Substitutions in a minibinder against a Pseudomonadota phosphohydrolase

Target, a phosphohydrolase from Pseudomonadota: MPDIEETKEWVGLLHAGQVDKTGAPYITHVMGVYERLCRLFPEAGIDVRLAALLHDTVEDCDISPDDLRARGYSENTIAIVEAVTIDPSDGFTYQQRMENLAATGPLAAVQVKVCDLMDNSDPVRLAKLPPERAQSLAKRYQRALEVMRKRLSRG

Starting minibinder: MTLEELIEEVMKTGHLGKALTMLFDWLKARNASAEELFEAATEVRRNFLIEFGNKPASMVKDFP

Predicted starting complex, target first:
Amino acid sequence: MPDIEETKEWVGLLHAGQVDKTGAPYITHVMGVYERLCRLFPEAGIDVRLAALLHDTVEDCDISPDDLRARGYSENTIAIVEAVTIDPSDGFTYQQRMENLAATGPLAAVQVKVCDLMDNSDPVRLAKLPPERAQSLAKRYQRALEVMRKRLSRG
Amino acid sequence: MTLEELIEEVMKTGHLGKALTMLFDWLKARNASAEELFEAATEVRRNFLIEFGNKPASMVKDFP
């Protein structure tokens, strides 16, 4: 099973050259999610911490769950990544996907998604976008965070 | 095998994730620098975007 440092190196290459709409390297978001997870959920096990690093690889790097398996990641890590991966063909709105994850997803996936939402809603990052887009995204992420935080309070 | 030959080989997979993973493993086995890894991965992504129109190969990611 790959450790944290090996996984950081691999995802660093997988995301190499990608930037977000602010011009920041996309790996910065990936590492920000990982660092938030470690800080906010210090009891999270290795599988959850690995899933935080891997959380966009299926969506953004054309990595399949079978590719993760072949690389030696556990079924639990893969399940967390799958739980936080958006299927654009599922017919749900963004908010419905967040509500579905909060209602039925594994606790670990909710923890990763909270960190993802917090990093995406960082006021410093959003301030670099056009104001109307920043405001729209902030509202979207706050609604999602409210639902996720309610789930975290129940376990 | 040269870097250019490796890039041609990984493009034959037709799958971005597999191509980048093969690139990573090959360059790490040769103790390639972080700069070499970054440049090679960027070239592979550009080639996948141009040759296949592969959306995950996009260099700019929108906020979800």
């Amino acid at each position: 099973m790959p450790d944290i440092e090996e996984t950081k190196e691999w995802v660093g290459l997988l995301h190499a050259g990608q930037v977000d709409k602010t011009g920041a390297p996309y790996i910065t978001h990936v590492m920000g999610v990982y660092e938030r997870l470690c800080r906010l959920f210090p009891e999270a096990g290795i599988d959850v911490r690995l899933a935080a690093l891997l959380h966009d690889t299926v969506e953004d790097c054309d990595i399949s769950p079978d590719d993760l398996r072949a690389r030696g990641y556990s079924e639990n890590t893969i399940a967390i990544v799958e739980a936080v991966t958006i299927d654009p063909s599922d017919g749900f709105t963004y908010q419905q996907r967040m509500e579905n994850l909060a209602a039925t997803g594994p606790l670990a996936a909710v923890q990763v998604k909270v960190c993802d939402l917090m990093d995406n809603s960082d006021p410093v990052r959003l301030a670099k976008l056009p104001p109307e887009r920043a405001q729209s995204l902030a509202k979207r992420y706050q609604r999602a965070l409210e639902v996720m935080r309610k789930r975290l309070s129940r376990g | 095998m040269t870097l250019e030959e490796l890039i041609e080989e990984v493009m034959k997979t037709g799958h971005l994730g597999k191509a980048l993973t093969m690139l990573f493993d090959w360059l790490k086995a040769r103790n390639a620098s972080a700069e070499e890894l970054f440049e090679a991965a960027t070239e592979v992504r550009r080639n996948f975007l141009i040759e296949f129109g592969n959306k995950p190969a996009s260099m700019v990611k929108d906020f979800p």

All structures and outcomes here are computed predictions, not laboratory measurements.

1. The first candidate makes the substitution L37→M in the binder's third helix, where the leucine rests against target L13. Predicted binding is improved. The methionine touches the same residue, so the contacts alone do not explain the gain, although its flexible, unbranched chain may fit the nonpolar surface more closely. This candidate becomes the working design.

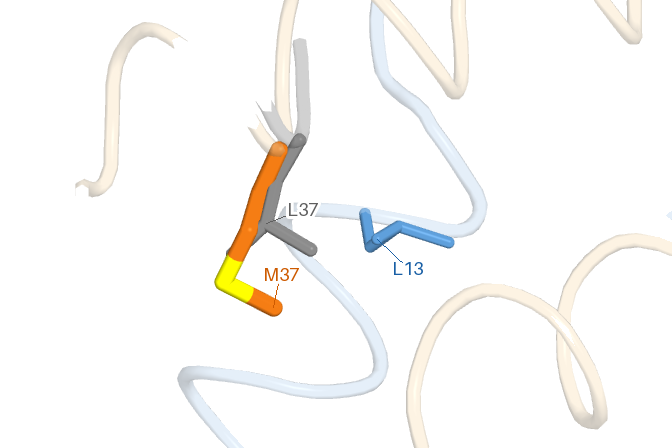
L37→M beside target L13, with the old side chain in gray, the new one in orange and the target in blue. The close-ups each come from a single predicted structure, whose polar contacts are dashed; a bond that most other predictions lack is treated as absent in the text.

2. F24→Y is combined with N31→D. Binder F24, in the second helix, lies across target E9, W10 and L13, while the loop residue N31 has no lasting contact with the target. Predicted binding is essentially unchanged. The tyrosine keeps the ring's contacts and adds a hydrogen bond to target E9, and D31 stays out of the interface. The new bond may only repay the cost of taking water away from its polar partners. Neither substitution is kept.

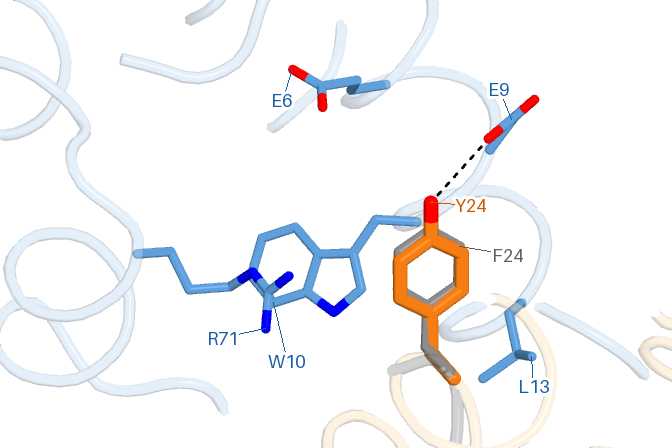
F24→Y with target E6, E9, W10, L13 and R71.

3. This candidate carries F38→W and F63→E. F38, in the third helix, covers target A16 and G17. F63, in the binder's tail, nestles among target D20, K21, T22, N120, R125, L126, L129 and L137, and its backbone hydrogen-bonds to R133. The pair is expected to reduce affinity greatly. W38 touches only target A16, and E63 makes just a hydrogen bond to target N120. A carboxylate is a poor match for a leucine-lined pocket, which is a plausible cause, though the tryptophan may contribute. Both are discarded.

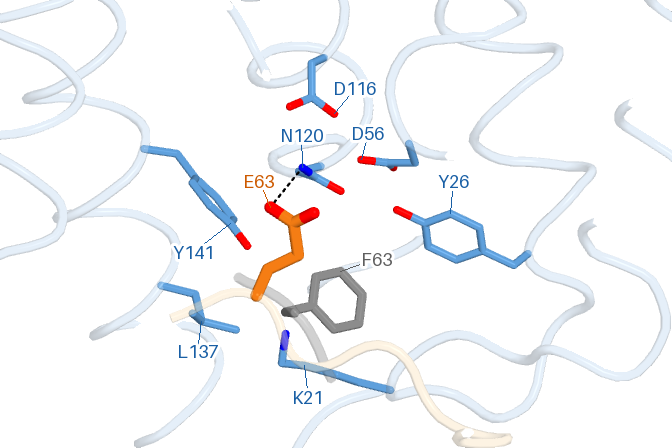
F63→E with target K21, Y26, N120, L137 and Y141.

4. L16→Y alters a second-helix residue that leans on target D62 and hydrogen-bonds to it through the backbone. Predicted binding is reduced. The tyrosine preserves the backbone bond, but lies against target C61 instead and bonds to the backbone of target L14. Binder F38 also loses touch with target G17. The larger ring may fit this spot less comfortably, despite its extra hydrogen bond, and L16 stays.

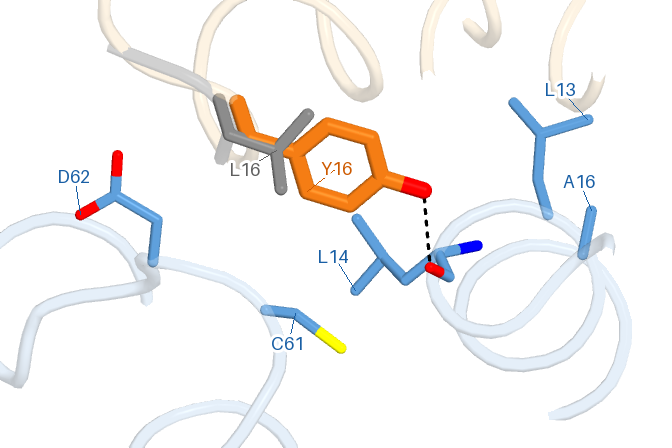
L16→Y with target L13, L14, A16, C61 and D62.

5. L16→Q changes the same neighbor of target D62, this time with P64→H. The binder's terminal proline sits against target N120, and its backbone bonds to target R140 and Y141. A large reduction in affinity is predicted. Q16 retains only the backbone bond. H64 bonds through its backbone to target Y94 and Y141, leaving N120 and R140, and binder F63 loses its bond to target R133. Proline's rigidity may help position the tail, but the two effects cannot be separated, and neither substitution is retained.

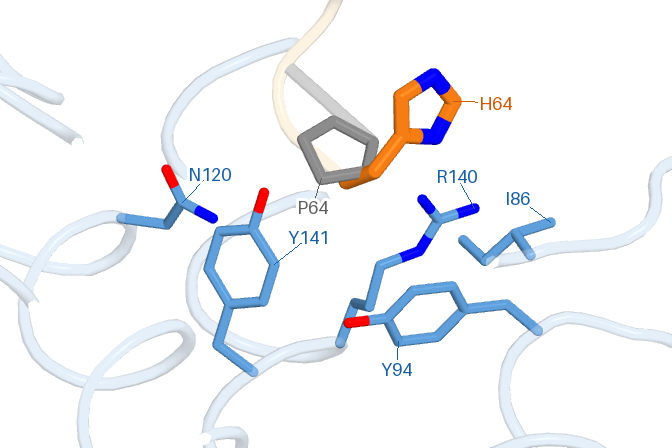
P64→H with target Y94, N120, R140 and Y141.

6. G17→H adds a side chain in the second helix, where the binder's glycine makes a backbone-to-backbone hydrogen bond with target C61. Predicted binding is sharply reduced. The histidine touches target L14 and D62 and bonds to the L14 backbone, but the C61 bond disappears, as does the hold of binder L16 on target D62. Glycine probably lets the two backbones approach more closely than a bulky residue can, and it remains in place.

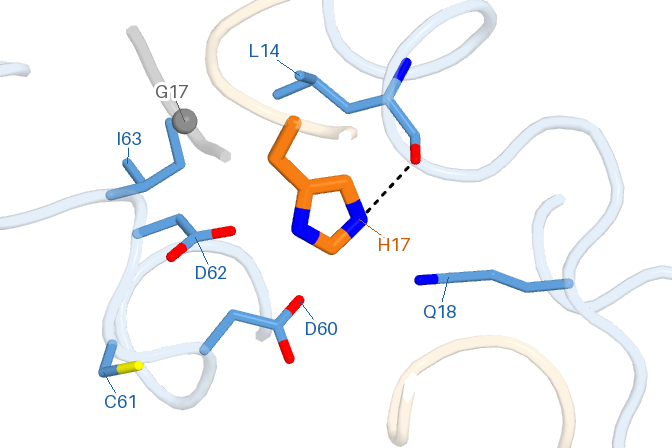
G17→H with target L14, Q18, D60, C61 and D62.

7. T21→E replaces a second-helix threonine that hydrogen-bonds to target W10. This is expected to reduce affinity. The glutamate touches W10 without that bond and forms a salt bridge with target R71, but it also approaches the negatively charged target D67. Binder G17 loses its bond to target C61. Repulsion and the lost bonds seem to outweigh the salt bridge, so the working design keeps T21.

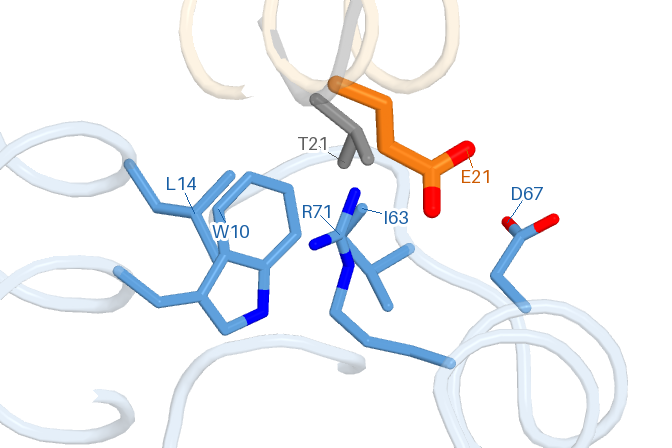
T21→E with target W10, L14, D67 and R71.

8. The substitution R45→L falls in the third helix, from which the arginine reaches the backbone of target L14 with a hydrogen bond and lies along target Q18. Predicted binding is much reduced. The leucine makes no lasting contact, and the binder shifts position. Binder H15 now engages target Q18, D60 and C61, while binder L16 and G17 let go of target D62 and C61. Leucine is shorter and has no side-chain hydrogen-bond donor, which suggests that the arginine helps anchor the binder. R45 is kept.

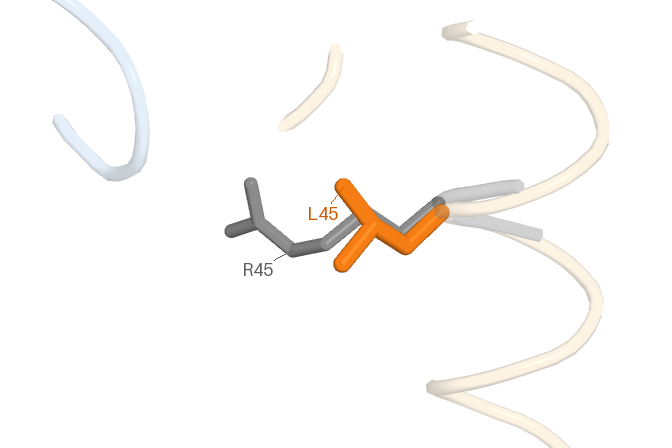
R45→L, with the old binder laid onto the new pose and no target residue near enough to draw.

9. F24→N exchanges the binder ring that spans target E9, W10 and L13 for a small amide. Affinity is expected to fall steeply. The asparagine still touches W10 and L13 but no longer E9, and binder F38 parts from target G17. A short, polar side chain probably covers this largely nonpolar patch poorly. The candidate is set aside.

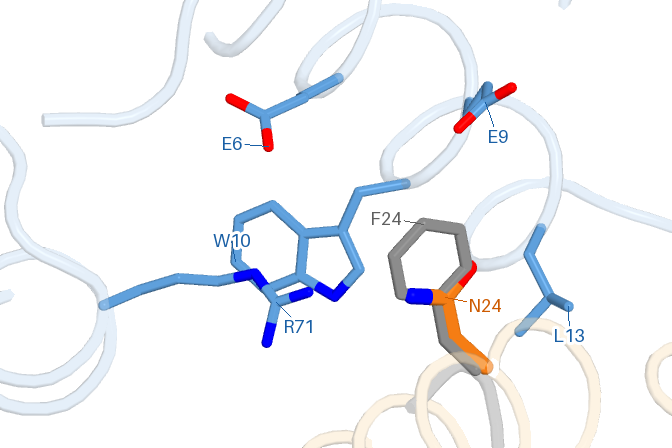
F24→N with target E6, E9, W10, L13 and R71.

10. F24→Q puts a longer amide in place of the same ring over target E9, W10 and L13. Predicted binding is reduced, though less than with asparagine. The glutamine touches W10 and L13 and hydrogen-bonds to target R71, which loses its salt bridge to binder D25. The extra methylene may restore some coverage, but a polar tip still appears ill suited here. F24 stays.

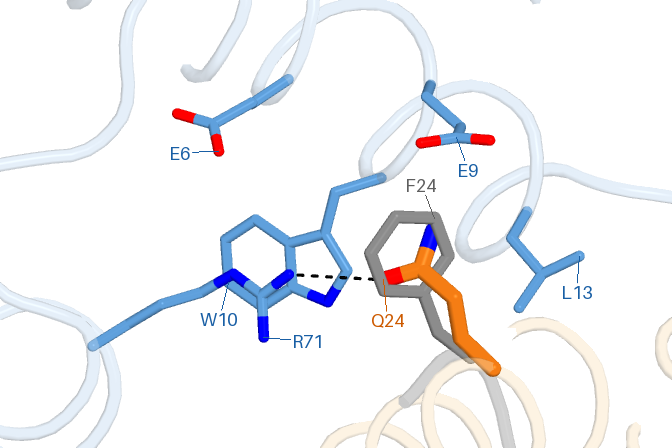
F24→Q with target E6, E9, W10, L13 and R71.

11. H15→N changes a binder loop residue that lies against target D62. The candidate leaves predicted binding about the same. The asparagine hydrogen-bonds to D62, while the side chain of binder L16 loses contact with it. One modest interaction seems to be traded for others, and the substitution is not adopted.

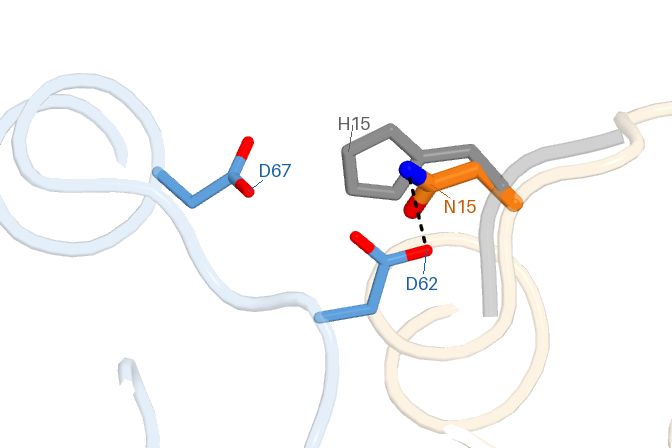
H15→N with target D62 and D67.

12. F24→Y, at the ring over target E9, W10 and L13, is now paired with E43→Q, at a third-helix position with no persistent target contact. No clear change in affinity is predicted. Y24 again adds a hydrogen bond to target E9, and Q43 remains clear of the target. As in candidate 2, the hydroxyl appears to be tolerated without an evident benefit. The working design is unaltered.

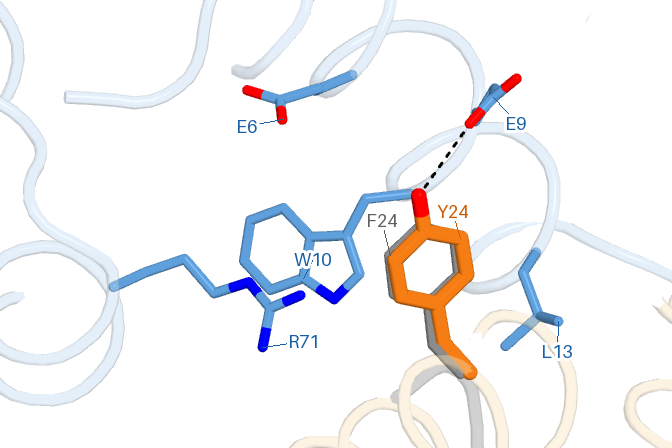
F24→Y, from the candidate with E43→Q, beside target E9, W10, L13 and R71.

13. F24→M sets a flexible thioether where the ring meets target E9, W10 and L13. Predicted binding is effectively unchanged. Methionine reaches all of these residues, although binder L16, L20 and F38 each give up some contact. Since it is similar in length to glutamine but fares better, the position seems to need ample nonpolar surface more than an aromatic ring. The substitution is not carried forward.

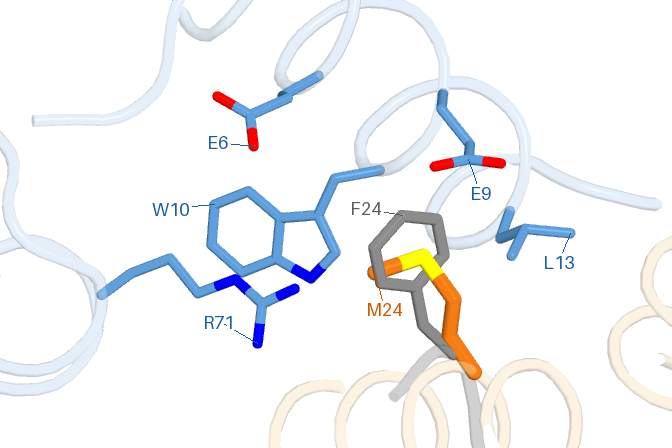
F24→M with target E6, E9, W10, L13 and R71.

14. R45→Y comes with V60→I. The arginine bonds to the backbone of target L14 and touches Q18, and the valine, in the binder's tail, rests on target V19 and K21. Together they are expected to reduce affinity. Y45 keeps the L14 bond and lies over target A16, G17 and Q18, while I60 reproduces the valine's contacts. Binder L16, L20 and F38 lose contacts. Keeping a long hydrogen-bond donor may explain why the loss is milder than with R45→L, but the isoleucine's share is unknown. Both are dropped.

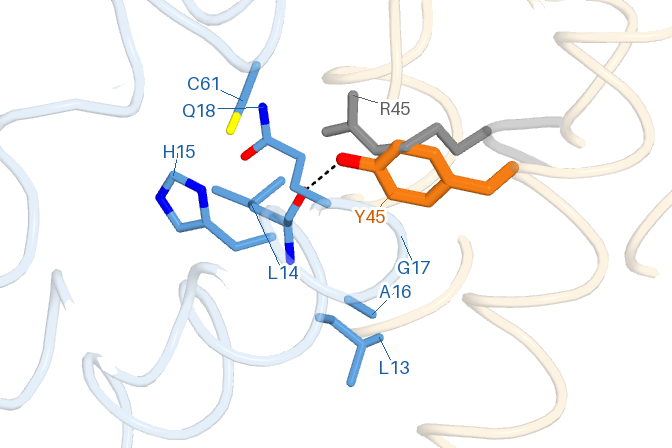
R45→Y with target L14, A16, G17 and Q18.

15. P56→H replaces a proline in the binder's tail that touches target D62. Predicted binding is largely unaffected. The histidine touches D62 too, and binder R45 gains a bond to the backbone of target A16. This contact apparently does not depend on proline, but with no gain the working design keeps P56.

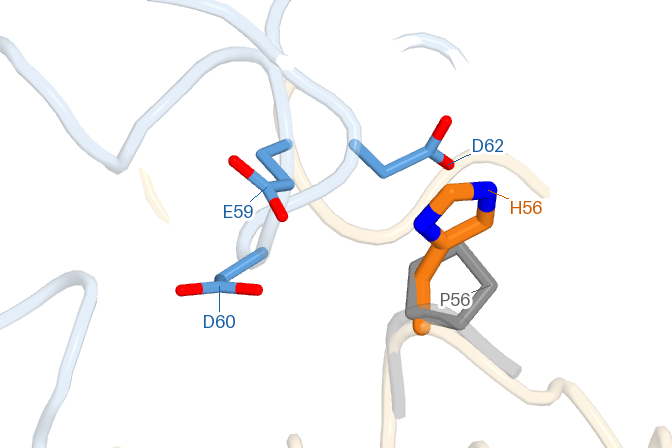
P56→H with target E59, D60 and D62.

16. F24→Y is joined by A41→G. The phenylalanine covers target E9, W10 and L13, and the alanine, in the third helix, also touches L13. Predicted binding is improved. Y24 makes its hydrogen bond to target E9, while G41 only grazes target L13 and A16. Binder L23 now reaches target L13, and binder T42 and R45 bond to the backbones of target G17 and A16, respectively, although F38 loses target G17. Removing the methyl group may let the helix settle closer. Tyrosine brought no gain earlier, but glycine is never tried alone, so the improvement belongs to the pair. This candidate becomes the working design.

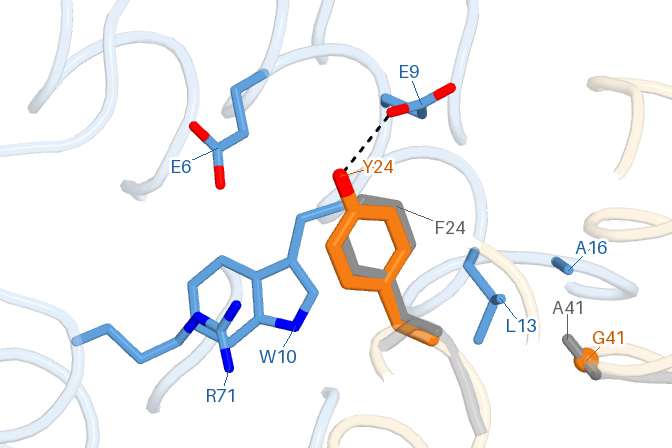
F24→Y and A41→G with target E9, W10, L13 and A16.

17. This candidate combines L23→F and F63→L. Binder L23, in the second helix, touches target L13, and F63 fills the pocket lined by target L126, L129 and L137. A large loss of affinity is expected. F23 has no stable target contact, L63 touches only target L137, and binder S58 loses its backbone bond to target Q18. Leucine is nonpolar but may be too small to fill the pocket, and the lost L13 contact could also matter. Neither is kept.

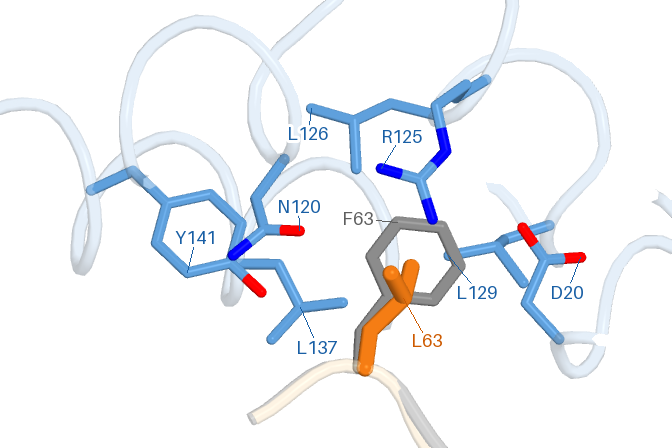
F63→L with target N120, R125, L126, L129 and L137.

18. L20→Q and D25→Y both lie in the second helix. The leucine sits against target L13 and L14, and the aspartate forms a salt bridge with target R71. Predicted binding is reduced. Q20 touches both leucines and bonds to the L13 backbone, while Y25 hydrogen-bonds to R71. Binder T21 loses contact with target R71, and binder S58 with target Q18. Either an amide on a nonpolar patch or the loss of the charge pair could be responsible, and both substitutions are rejected.

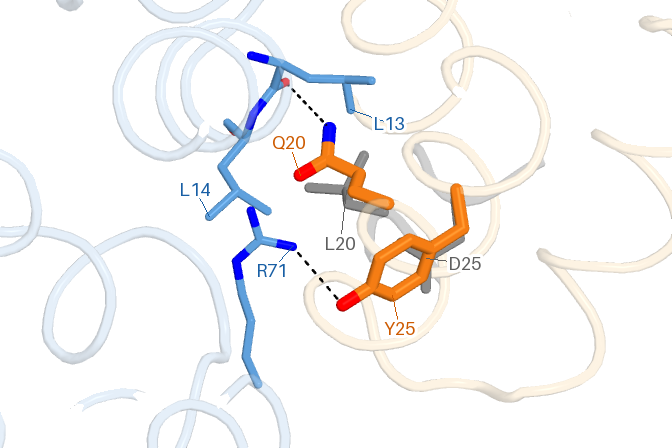
L20→Q and D25→Y with target L13, L14 and R71.

19. P56→L and F63→L alter the binder's tail at its contact with target D62 and at the pocket around target L126, L129 and L137. Predicted binding is greatly reduced. Neither leucine holds a lasting contact, and binder S58 and M59 lose their backbone bonds to target Q18 and V19, as though the tail were peeling away. Every candidate lacking F63 suffers a large predicted loss, which suggests that the ring is an anchor, although each carries a second substitution. The working design stands.

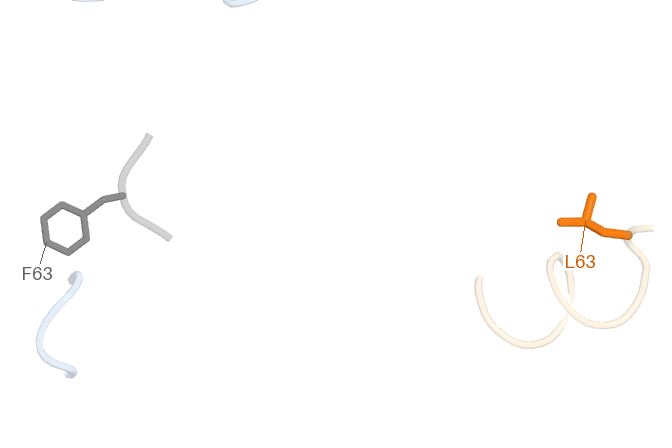
F63→L, with the old binder laid onto the new pose and no target residue near enough to draw.

The best design is candidate 16, which carries F24→Y, L37→M and A41→G and has a confidently modelled interface and much better predicted binding than the start: MTLEELIEEVMKTGHLGKALTMLYDWLKARNASAEEMFEAGTEVRRNFLIEFGNKPASMVKDFP

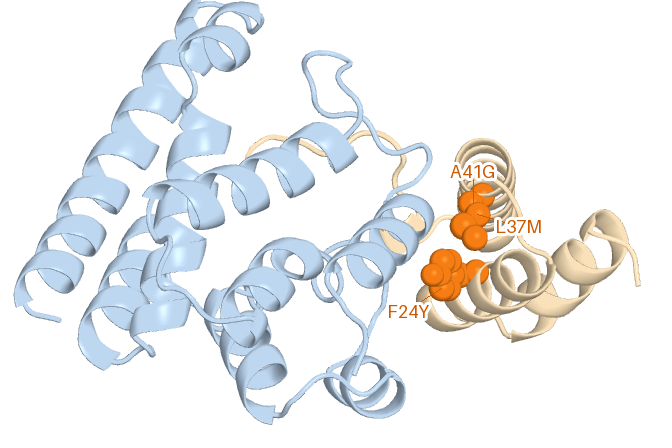
The final complex, with the target in pale blue, the binder in pale orange and the side chains that differ from the start as orange spheres.

Against the patch around target W10, L13 and L14, the predictions favor nonpolar side chains: methionine at binder position 37, and tyrosine, phenylalanine or methionine at 24, where amides are best avoided. Glycine at 41 is favored in combination with Y24. The leucines at 20 and 23 are worth keeping, though they were replaced only in pairs with other changes.

Along the target's loops, the predictions favor glycine at binder position 17, leucine at 16 and arginine at 45, which reaches the target's backbone. Near target D67 and R71, they favor threonine over glutamate at binder position 21, alongside the salt bridge from binder D25. Binder positions 15 and 56 tolerate the polar replacements tried.

The binder's tail pairs with the backbone of target V19 and K21, and the paired substitutions suggest preserving its large aromatic F63 and terminal P64. Throughout, the predictions favor close fit and intact backbone hydrogen bonds over added bulk or new polar contacts that displace them.